Designing a minibinder for a DUF4364 domain-containing protein

This site on a DUF4364 domain-containing protein from Bacillota asks a binder to do two chemically different jobs. Its mostly helical surface presents aromatic rings and leucines, which favor burial, alongside aspartates and glutamates, which are costly to take out of water without a polar partner. A binder has to cover the former while accommodating the latter.

Target sequence: MSRTGFIQNEMDLKLLVLYIMDRAVAPITFLQLLDLALCDAGVDYFSLTEAVNHLTETEHLSLNGELYSITEKGRRNIEICQSSLPYSVRLRCDENLVKLNDALMRQAQVQTGLQPNEDGTCTVRLYLADEAGPLMELKLISPSLAQGQTLTSKFQQSPEAIYHEIMALLVRHSQEESDSSSEQEA

Starting binder, 66 residues: SELREFIRRRFREYLEEFPGMSLQDIFKHLYKEAKEFYEEQGGDDYAEFMLLFAAVLRELEEEVER

The predicted pose of the binder on its target:
């Protein structure tokens, strides 16, 4: 149970969990929380699992499906107690939280959906946003689930490039029509 | 229980097959495999799974540290 590191007891471990959950920008899985909490050599997987379960039972965390969120009760607790966590632990967590929060924000900005239809086709939904807000939402019908899966995969790889190519295509097509009309009039 | 025996068997197999793997990495793999096994056996309560998983992990920790 005891480990060398800055986290040395169950109370500090619970505060570490609440610290992380208070700063996550979206609900997260147990494995995401584990990856952040293991930044300190004093944290062991056994105690962490128990701490998360206890915090959920005492309603400091809520669990929806497999996603944990901090509750108002949990926020009040960590707001009062966070200075009890060692500074070096908070600093390490803050660095790793930047990476997690960037990934969570990216996941929210780039979304895809697949819905098989009764006729064997598949409805494909593609969504892109940036920091200023929504940029594009597309609803397409693909001939099959397999092709729909290909479309979502390709979009996830390069969503901004696809957005820019669509915009360029629309501008180019409009310009070509304008040029043809001018040529006829001349 | 079947879940407990599954987790304990897989833990031993990881130790034998990957002696250089850290306990934390082993347990990350066990989490994924145990969750899948629980669901295949008809389990549908994630909070219950987490309590069962934590209990088995406590047993393993005590055995390893002795």
């Amino acid at each position: 149970m005891s480990r060398t590191g800055f986290i040395q007891n169950e109370m500090d471990l619970k505060l570490l969990v609440l610290y992380i959950m208070d700063r996550a920008v979206a609900p997260i899985t147990f494995l995401q929380l584990l990856d952040l909490a293991l930044c300190d050599a004093g944290v062991d997987y056994f105690s962490l699992t128990e701490a998360v379960n206890h915090l959920t039972e005492t309603e400091h965390l809520s669990l929806n499906g497999e996603l944990y969120s901090i509750t108002e009760k949990g926020r009040r607790n960590i707001e009062i107690c966070q200075s009890s966590l060692p500074y070096s632990v908070r600093l390490r967590c803050d660095e790793n939280l930047v990476k997690l929060n960037d990934a969570l924000m990216r996941q929210a900005q780039v979304q895809t959906g697949l819905q098989p239809n009764e006729d064997g086709t598949c409805t494909v939904r593609l969504y892109l946003a940036d920091e200023a807000g929504p940029l594009m939402e597309l609803k397409l019908i693909s001939p099959s689930l397999a092709q729909g899966q290909t479309l979502t995969s390709k979009f996830q790889q390069s969503p901004e490039a696809i957005y820019h190519e669509i915009m360029a295509l629309l501008v180019r097509h409009s310009q070509e029509e304008s040029d043809s009309s001018s040529e006829q009039e001349a | 229980s079947e879940l407990r025996e599954f987790i304990r068997r897989r833990f031993r197999e990881y130790l034998e097959e990957f002696p250089g793997m850290s306990l934390q990495d082993i347990f990350k793999h066990l989490y994924k495999e145990a969750k899948e096994f629980y669901e295949e056996q008809g389990g549908d309560d994630y909070a219950e799974f987490m309590l069962l998983f934590a209990a088995v992990l406590r047993e393993l920790e005590e055995e390893v540290e002795r």

All structures and outcomes here were computed, and no affinity was measured. Each mutant was made from, and compared with, the parent sequence, meaning the best design at that point. Edits always refer to the binder, which met the target with its second and third helices.

The first mutant was Phe53Ile, in the third helix, where the phenylalanine lay against target Tyr45. Predicted binding was greatly reduced, and the binder could no longer be placed on the target with confidence. Isoleucine is also hydrophobic, but its short, branched side chain probably could not fill the space of a flat ring.

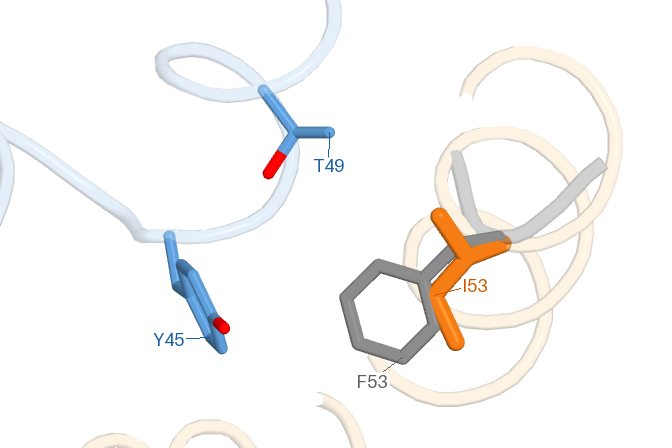
Phe53Ile laid onto the parent's pose near target Tyr45 and Thr49, with the old side chain in gray, the new one in orange and target residues in blue. Here and below, any dashes link polar atoms that lie close in one sampled model; a bond that most other predictions lack is treated as absent in the text.

Phe53Gln replaced the same ring beside target Tyr45 with a polar amide. The modelled interface deteriorated severely, leaving no reliable binding mode. Since neither an aliphatic nor a polar side chain could stand in, the ring itself seemed to matter, whether for meeting the target or for supporting the binder's own fold.

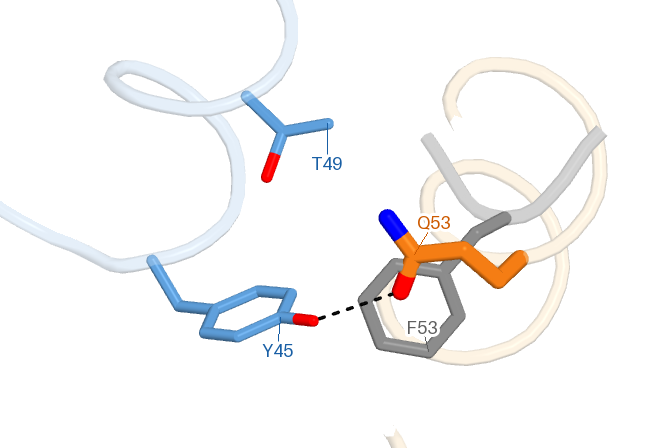
Phe53Gln beside target Tyr45 and Thr49.

In the second helix, Glu39Leu removed a carboxylate that sat near another, that of target Glu66. The edit was predicted to be deleterious. The leucine found no lasting contact with the target. Removing a like charge was evidently not enough, perhaps because a purely nonpolar side chain had nothing to offer the neighboring acid.

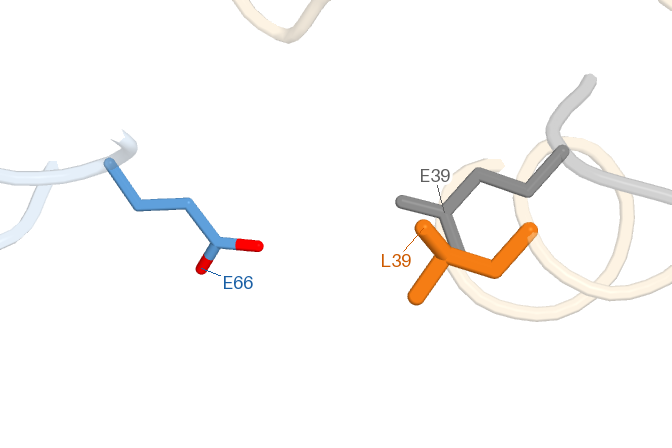
Glu39Leu and target Glu66.

Met50Asn changed a third-helix residue that rested on target Phe30 and shared a backbone hydrogen bond with target Asn53. Predicted binding was reduced. The asparagine still touched Phe30, but the hydrogen bond disappeared and the binder shifted. Binder Tyr46 left target Leu63 and Tyr68, and binder Leu57 left target Phe46. In exchange, binder Leu51 met target Thr49, binder Ala54 met target Phe46, and binder Arg58 formed a salt bridge with target Asp44. These gains did not compensate, suggesting that the longer, nonpolar methionine helped seat the helix.

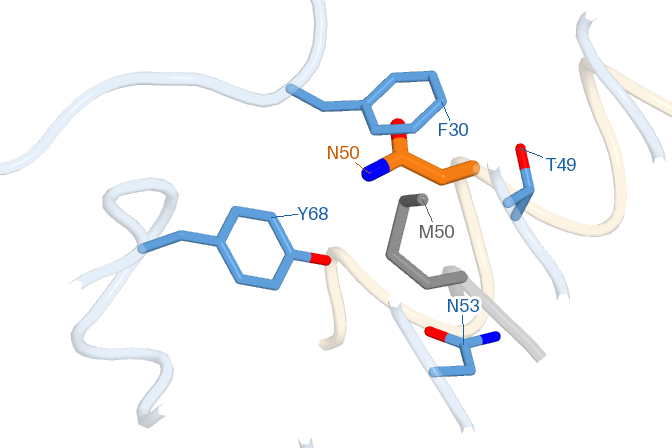
Met50Asn among target Phe30, Thr49, Asn53 and Tyr68.

Tyr31Gln/Phe53Leu replaced a second-helix tyrosine that covered target Phe30 and Leu31, together with the phenylalanine next to target Tyr45. The pair was predicted to be strongly deleterious, and no dependable complex emerged. Lost aromatic packing was a likely cause, consistent with the earlier edits at binder position 53, but the effects of the two edits could not be separated.

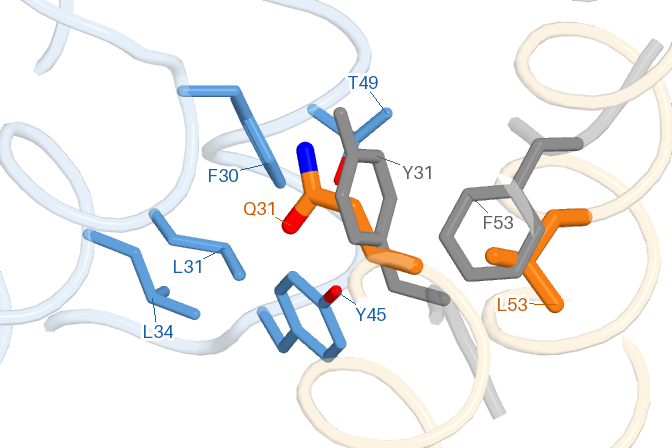
Tyr31Gln/Phe53Leu superimposed on the parent's pose, with target Phe30, Leu31, Leu34, Tyr45 and Thr49.

Leu23Met altered a second-helix residue that had no persistent contact with the target. The modelled interface improved, and this mutant became the parent sequence. The methionine had no steady partner either, although binder Glu65, far along the chain, now touched target Met1. The contacts did not clearly explain the gain.

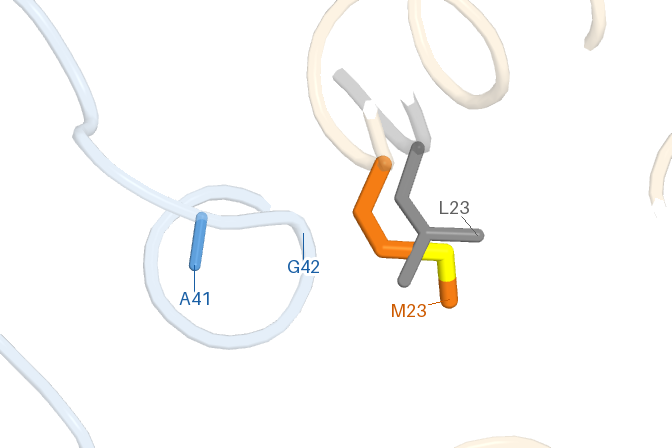
Leu23Met with target Ala41 and Gly42.

Glu39Tyr put a phenol ring in place of the acid near target Glu66. Predicted binding was improved, and the edit was carried forward with Leu23Met. The tyrosine lay against Glu66 and hydrogen-bonded to it, while the contact between binder Glu65 and target Met1 lapsed. Leucine had removed the same charge without benefit, so the gain probably came from a side chain that could reach the carboxylate and donate a hydrogen bond.

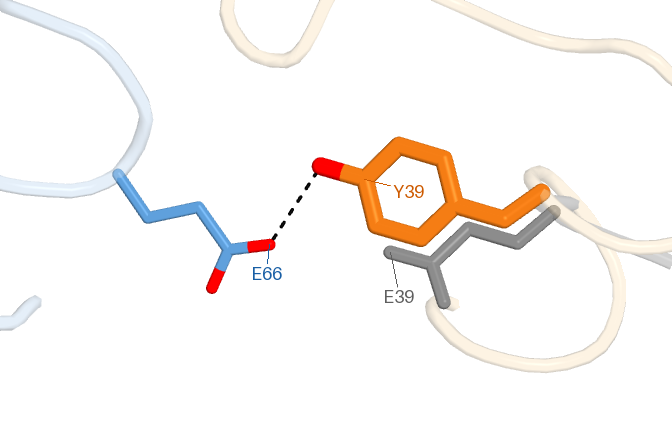
Glu39Tyr and target Glu66.

Tyr46Arg exchanged a third-helix ring that nestled against target Leu63, Glu66 and Tyr68 for a long cationic side chain. The modelled interface deteriorated sharply, and the binder's placement became uncertain. A positive charge might seem suited to the neighborhood of Glu66, but this patch of strand and loop apparently depended more on a broad, rigid packing surface.

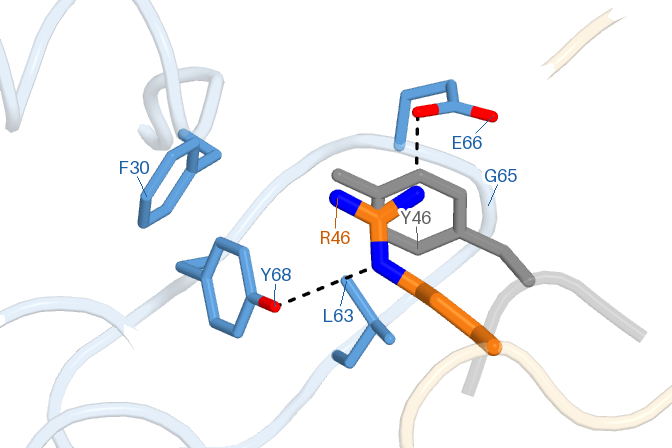
Tyr46Arg among target Phe30, Leu63, Gly65, Glu66 and Tyr68.

Lys28Asn shortened a second-helix residue that leaned on target Leu34 and formed a salt bridge with target Asp35. Predicted binding was much reduced, with no convincing docked arrangement. Asparagine lacks both the charge that paired with the aspartate and the long hydrocarbon stem that can cover a leucine, and either loss could have mattered.

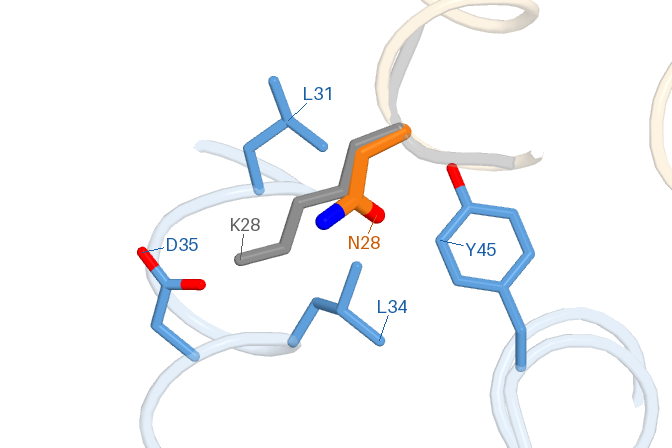
Lys28Asn laid onto the parent's pose near target Leu31, Leu34, Asp35 and Tyr45.

Leu57Met changed a third-helix side chain in contact with target Phe46 and Thr49. The edit was predicted to be neutral and was not kept. Methionine retained the contact with Phe46, while binder Ala54 took over the one with Thr49. A nonpolar residue of similar size appeared to serve about equally well.

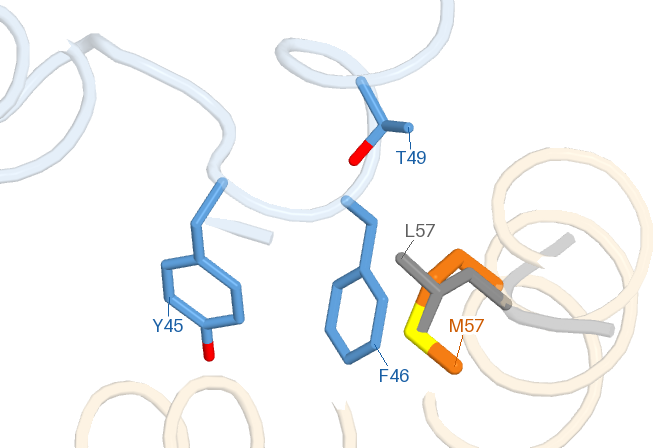
Leu57Met beside target Tyr45, Phe46 and Thr49.

Ala54Gly/Glu61Lys combined two edits in the third helix. In the parent sequence, the alanine only grazed target Thr49 and Asn53, and the glutamate lay on target Phe46 close to the like charge of target Asp44. Predicted binding was improved, and both edits entered the parent sequence. The lysine kept the Phe46 contact, formed a salt bridge with Asp44 and hydrogen-bonded to target Ser47, whereas the glycine remained as marginal as the alanine had been. Turning repulsion into attraction was a plausible explanation, but neither edit was tried alone, so neither could be given the credit.

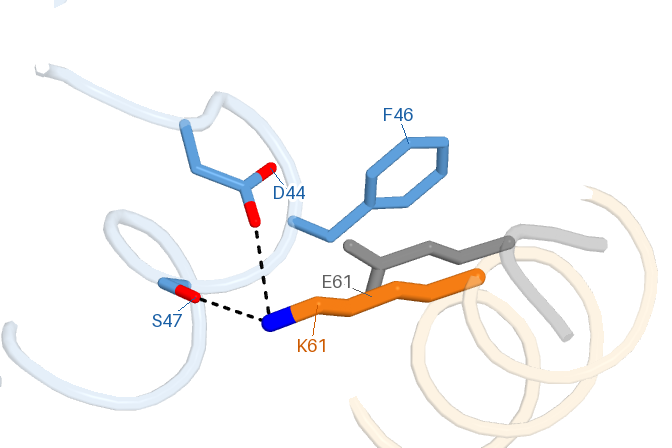
Glu61Lys with target Asp44, Phe46 and Ser47.

Tyr46Leu substituted an aliphatic side chain for the ring that met target Leu63, Glu66 and Tyr68. This was predicted to be highly deleterious. The leucine reached Leu63 and Glu66 but not Tyr68, and target Glu66 also lost its packing with binder Lys35 and its hydrogen bond with binder Tyr39. Taken with the arginine mutant, this suggested that the tyrosine both spanned the patch and helped hold neighboring contacts in place.

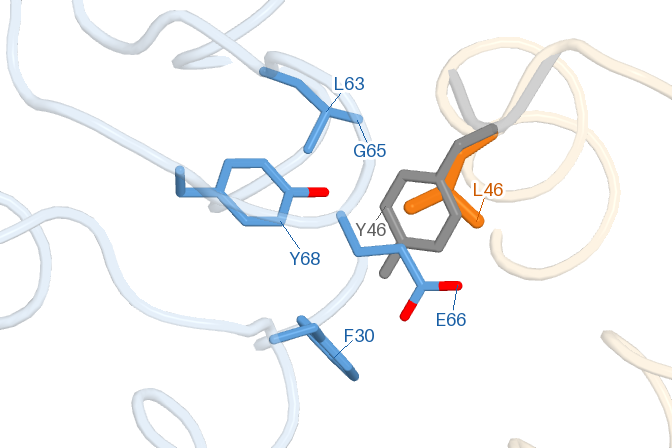
Tyr46Leu among target Phe30, Leu63, Gly65, Glu66 and Tyr68.

Lys32Glu reversed the charge of a second-helix residue lying against target Leu31. Predicted binding was essentially unchanged, and the parent sequence kept its lysine. Glutamate made the same contact, which probably relied on the methylene groups common to both side chains rather than on their charged tips.

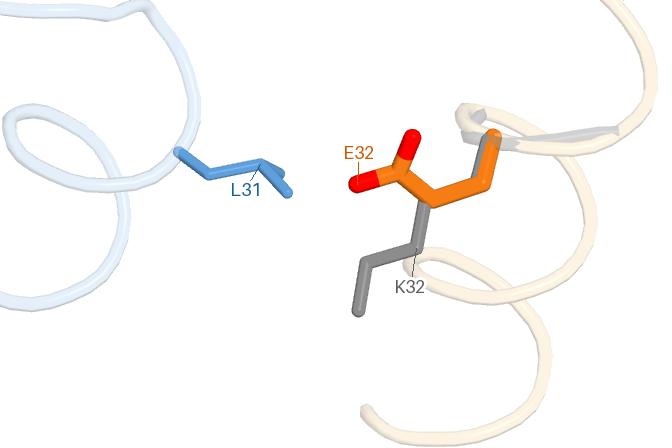
Lys32Glu beside target Leu31.

Met23Ala trimmed the methionine introduced earlier, which by now touched target Tyr45. The modelled interface stayed about the same, and methionine was retained. Alanine also touched Tyr45, so a long side chain seemed unnecessary. The earlier gain may have owed more to losing leucine than to acquiring methionine, although the two comparisons involved different parent sequences.

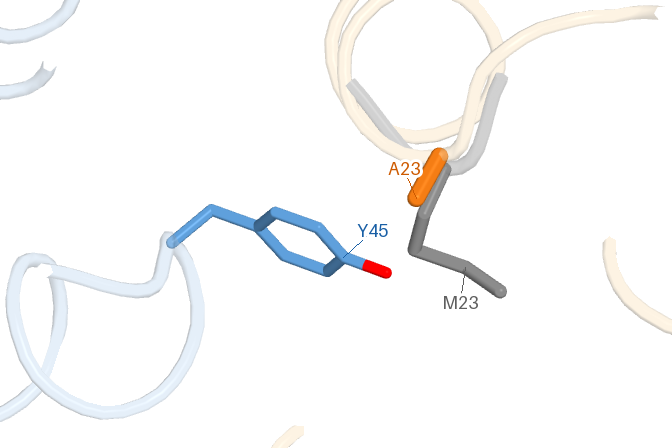
Met23Ala beside target Tyr45.

Gln24Ser/Phe27Trp edited two second-helix residues, a glutamine that rested on target Leu38 and a phenylalanine that sat among target Phe30, Leu34 and Tyr45. Predicted binding was reduced. The serine left Leu38 for Tyr45, with which it shared a backbone hydrogen bond, and the tryptophan contacted target Tyr45 and Phe46 but no longer Phe30 or Leu34. Binder Met23 also lost target Tyr45, and binder Leu57 lost target Phe46. The larger ring may have fitted poorly, or the serine may have been too short to cover Leu38; this mutant could not distinguish the two.

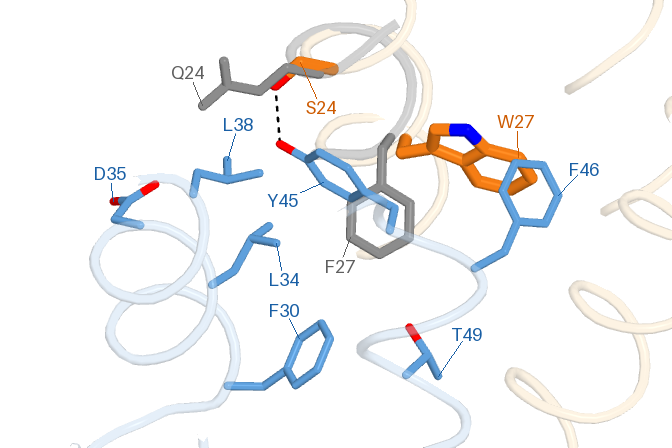
Gln24Ser/Phe27Trp with target Phe30, Leu34, Asp35, Leu38, Tyr45, Phe46 and Thr49.

Tyr31Phe removed the hydroxyl from the ring covering target Phe30 and Leu31. The modelled interface deteriorated. Phenylalanine touched the same residues, so the contacts left the preference for tyrosine unexplained.

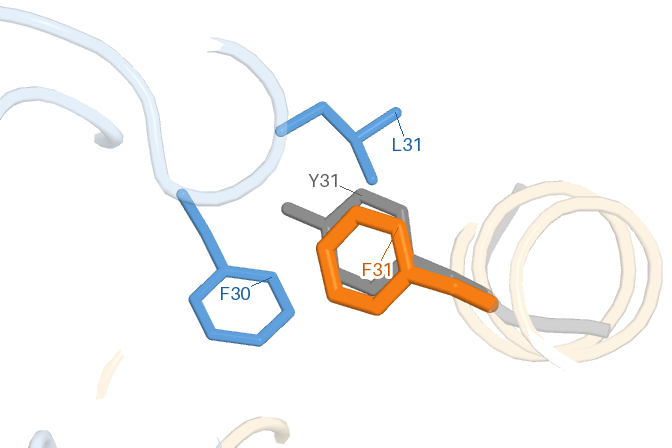
Tyr31Phe against target Phe30 and Leu31.

Tyr39Pro replaced the tyrosine that hydrogen-bonded to target Glu66. Predicted binding was greatly reduced, and no trustworthy orientation of the binder remained. Proline cannot donate that hydrogen bond, and its constrained backbone may also have distorted the second helix.

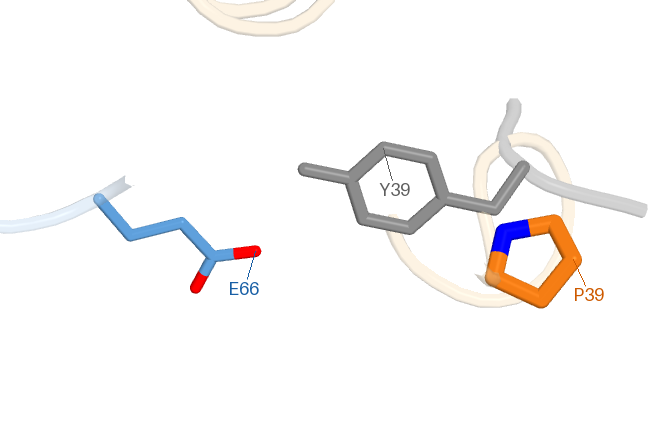
Tyr39Pro superimposed on the parent's pose near target Glu66.

The best design overall carried Leu23Met/Glu39Tyr/Ala54Gly/Glu61Lys. Its predicted binding was greatly improved over that of the starting binder, and its interface was modelled with confidence.

Final binder sequence: SELREFIRRRFREYLEEFPGMSMQDIFKHLYKEAKEFYYEQGGDDYAEFMLLFGAVLRELKEEVER

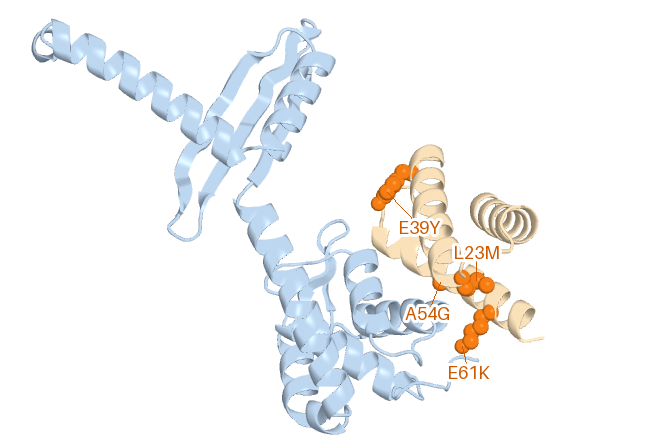
The whole final complex, with the target in pale blue, the binder in pale orange and the side chains that differ from the start as orange spheres.

Against this target, the predictions favored aromatic side chains of the right shape over the nonpolar surface. These were binder Tyr46 across target Leu63, Glu66 and Tyr68, binder Tyr31 on target Phe30 and Leu31, and, on the weaker evidence of a double mutant, binder Phe27 among target Phe30, Leu34 and Tyr45. Binder Phe53 tolerated none of its replacements, though it was not among the final contacts and may have had a structural role. Methionine was preferred to asparagine at binder position 50, and either leucine or methionine at position 57 served to cover target Phe46.

Around that packing, the predictions favored partners for the target's acids: binder Lys28 for target Asp35, a tyrosine hydrogen-bond donor at binder position 39 for target Glu66, and binder Lys61, tested only together with Gly54, for target Asp44. Binder Lys35 and Arg58 formed salt bridges with target Glu66 and Glu50, respectively, but were never edited. Binder position 32 accepted either charge, and position 23 accepted methionine or alanine. The changes the predictions argued against were swapping the key rings for aliphatic or polar side chains, shortening and neutralizing binder Lys28, and placing leucine or proline at binder position 39.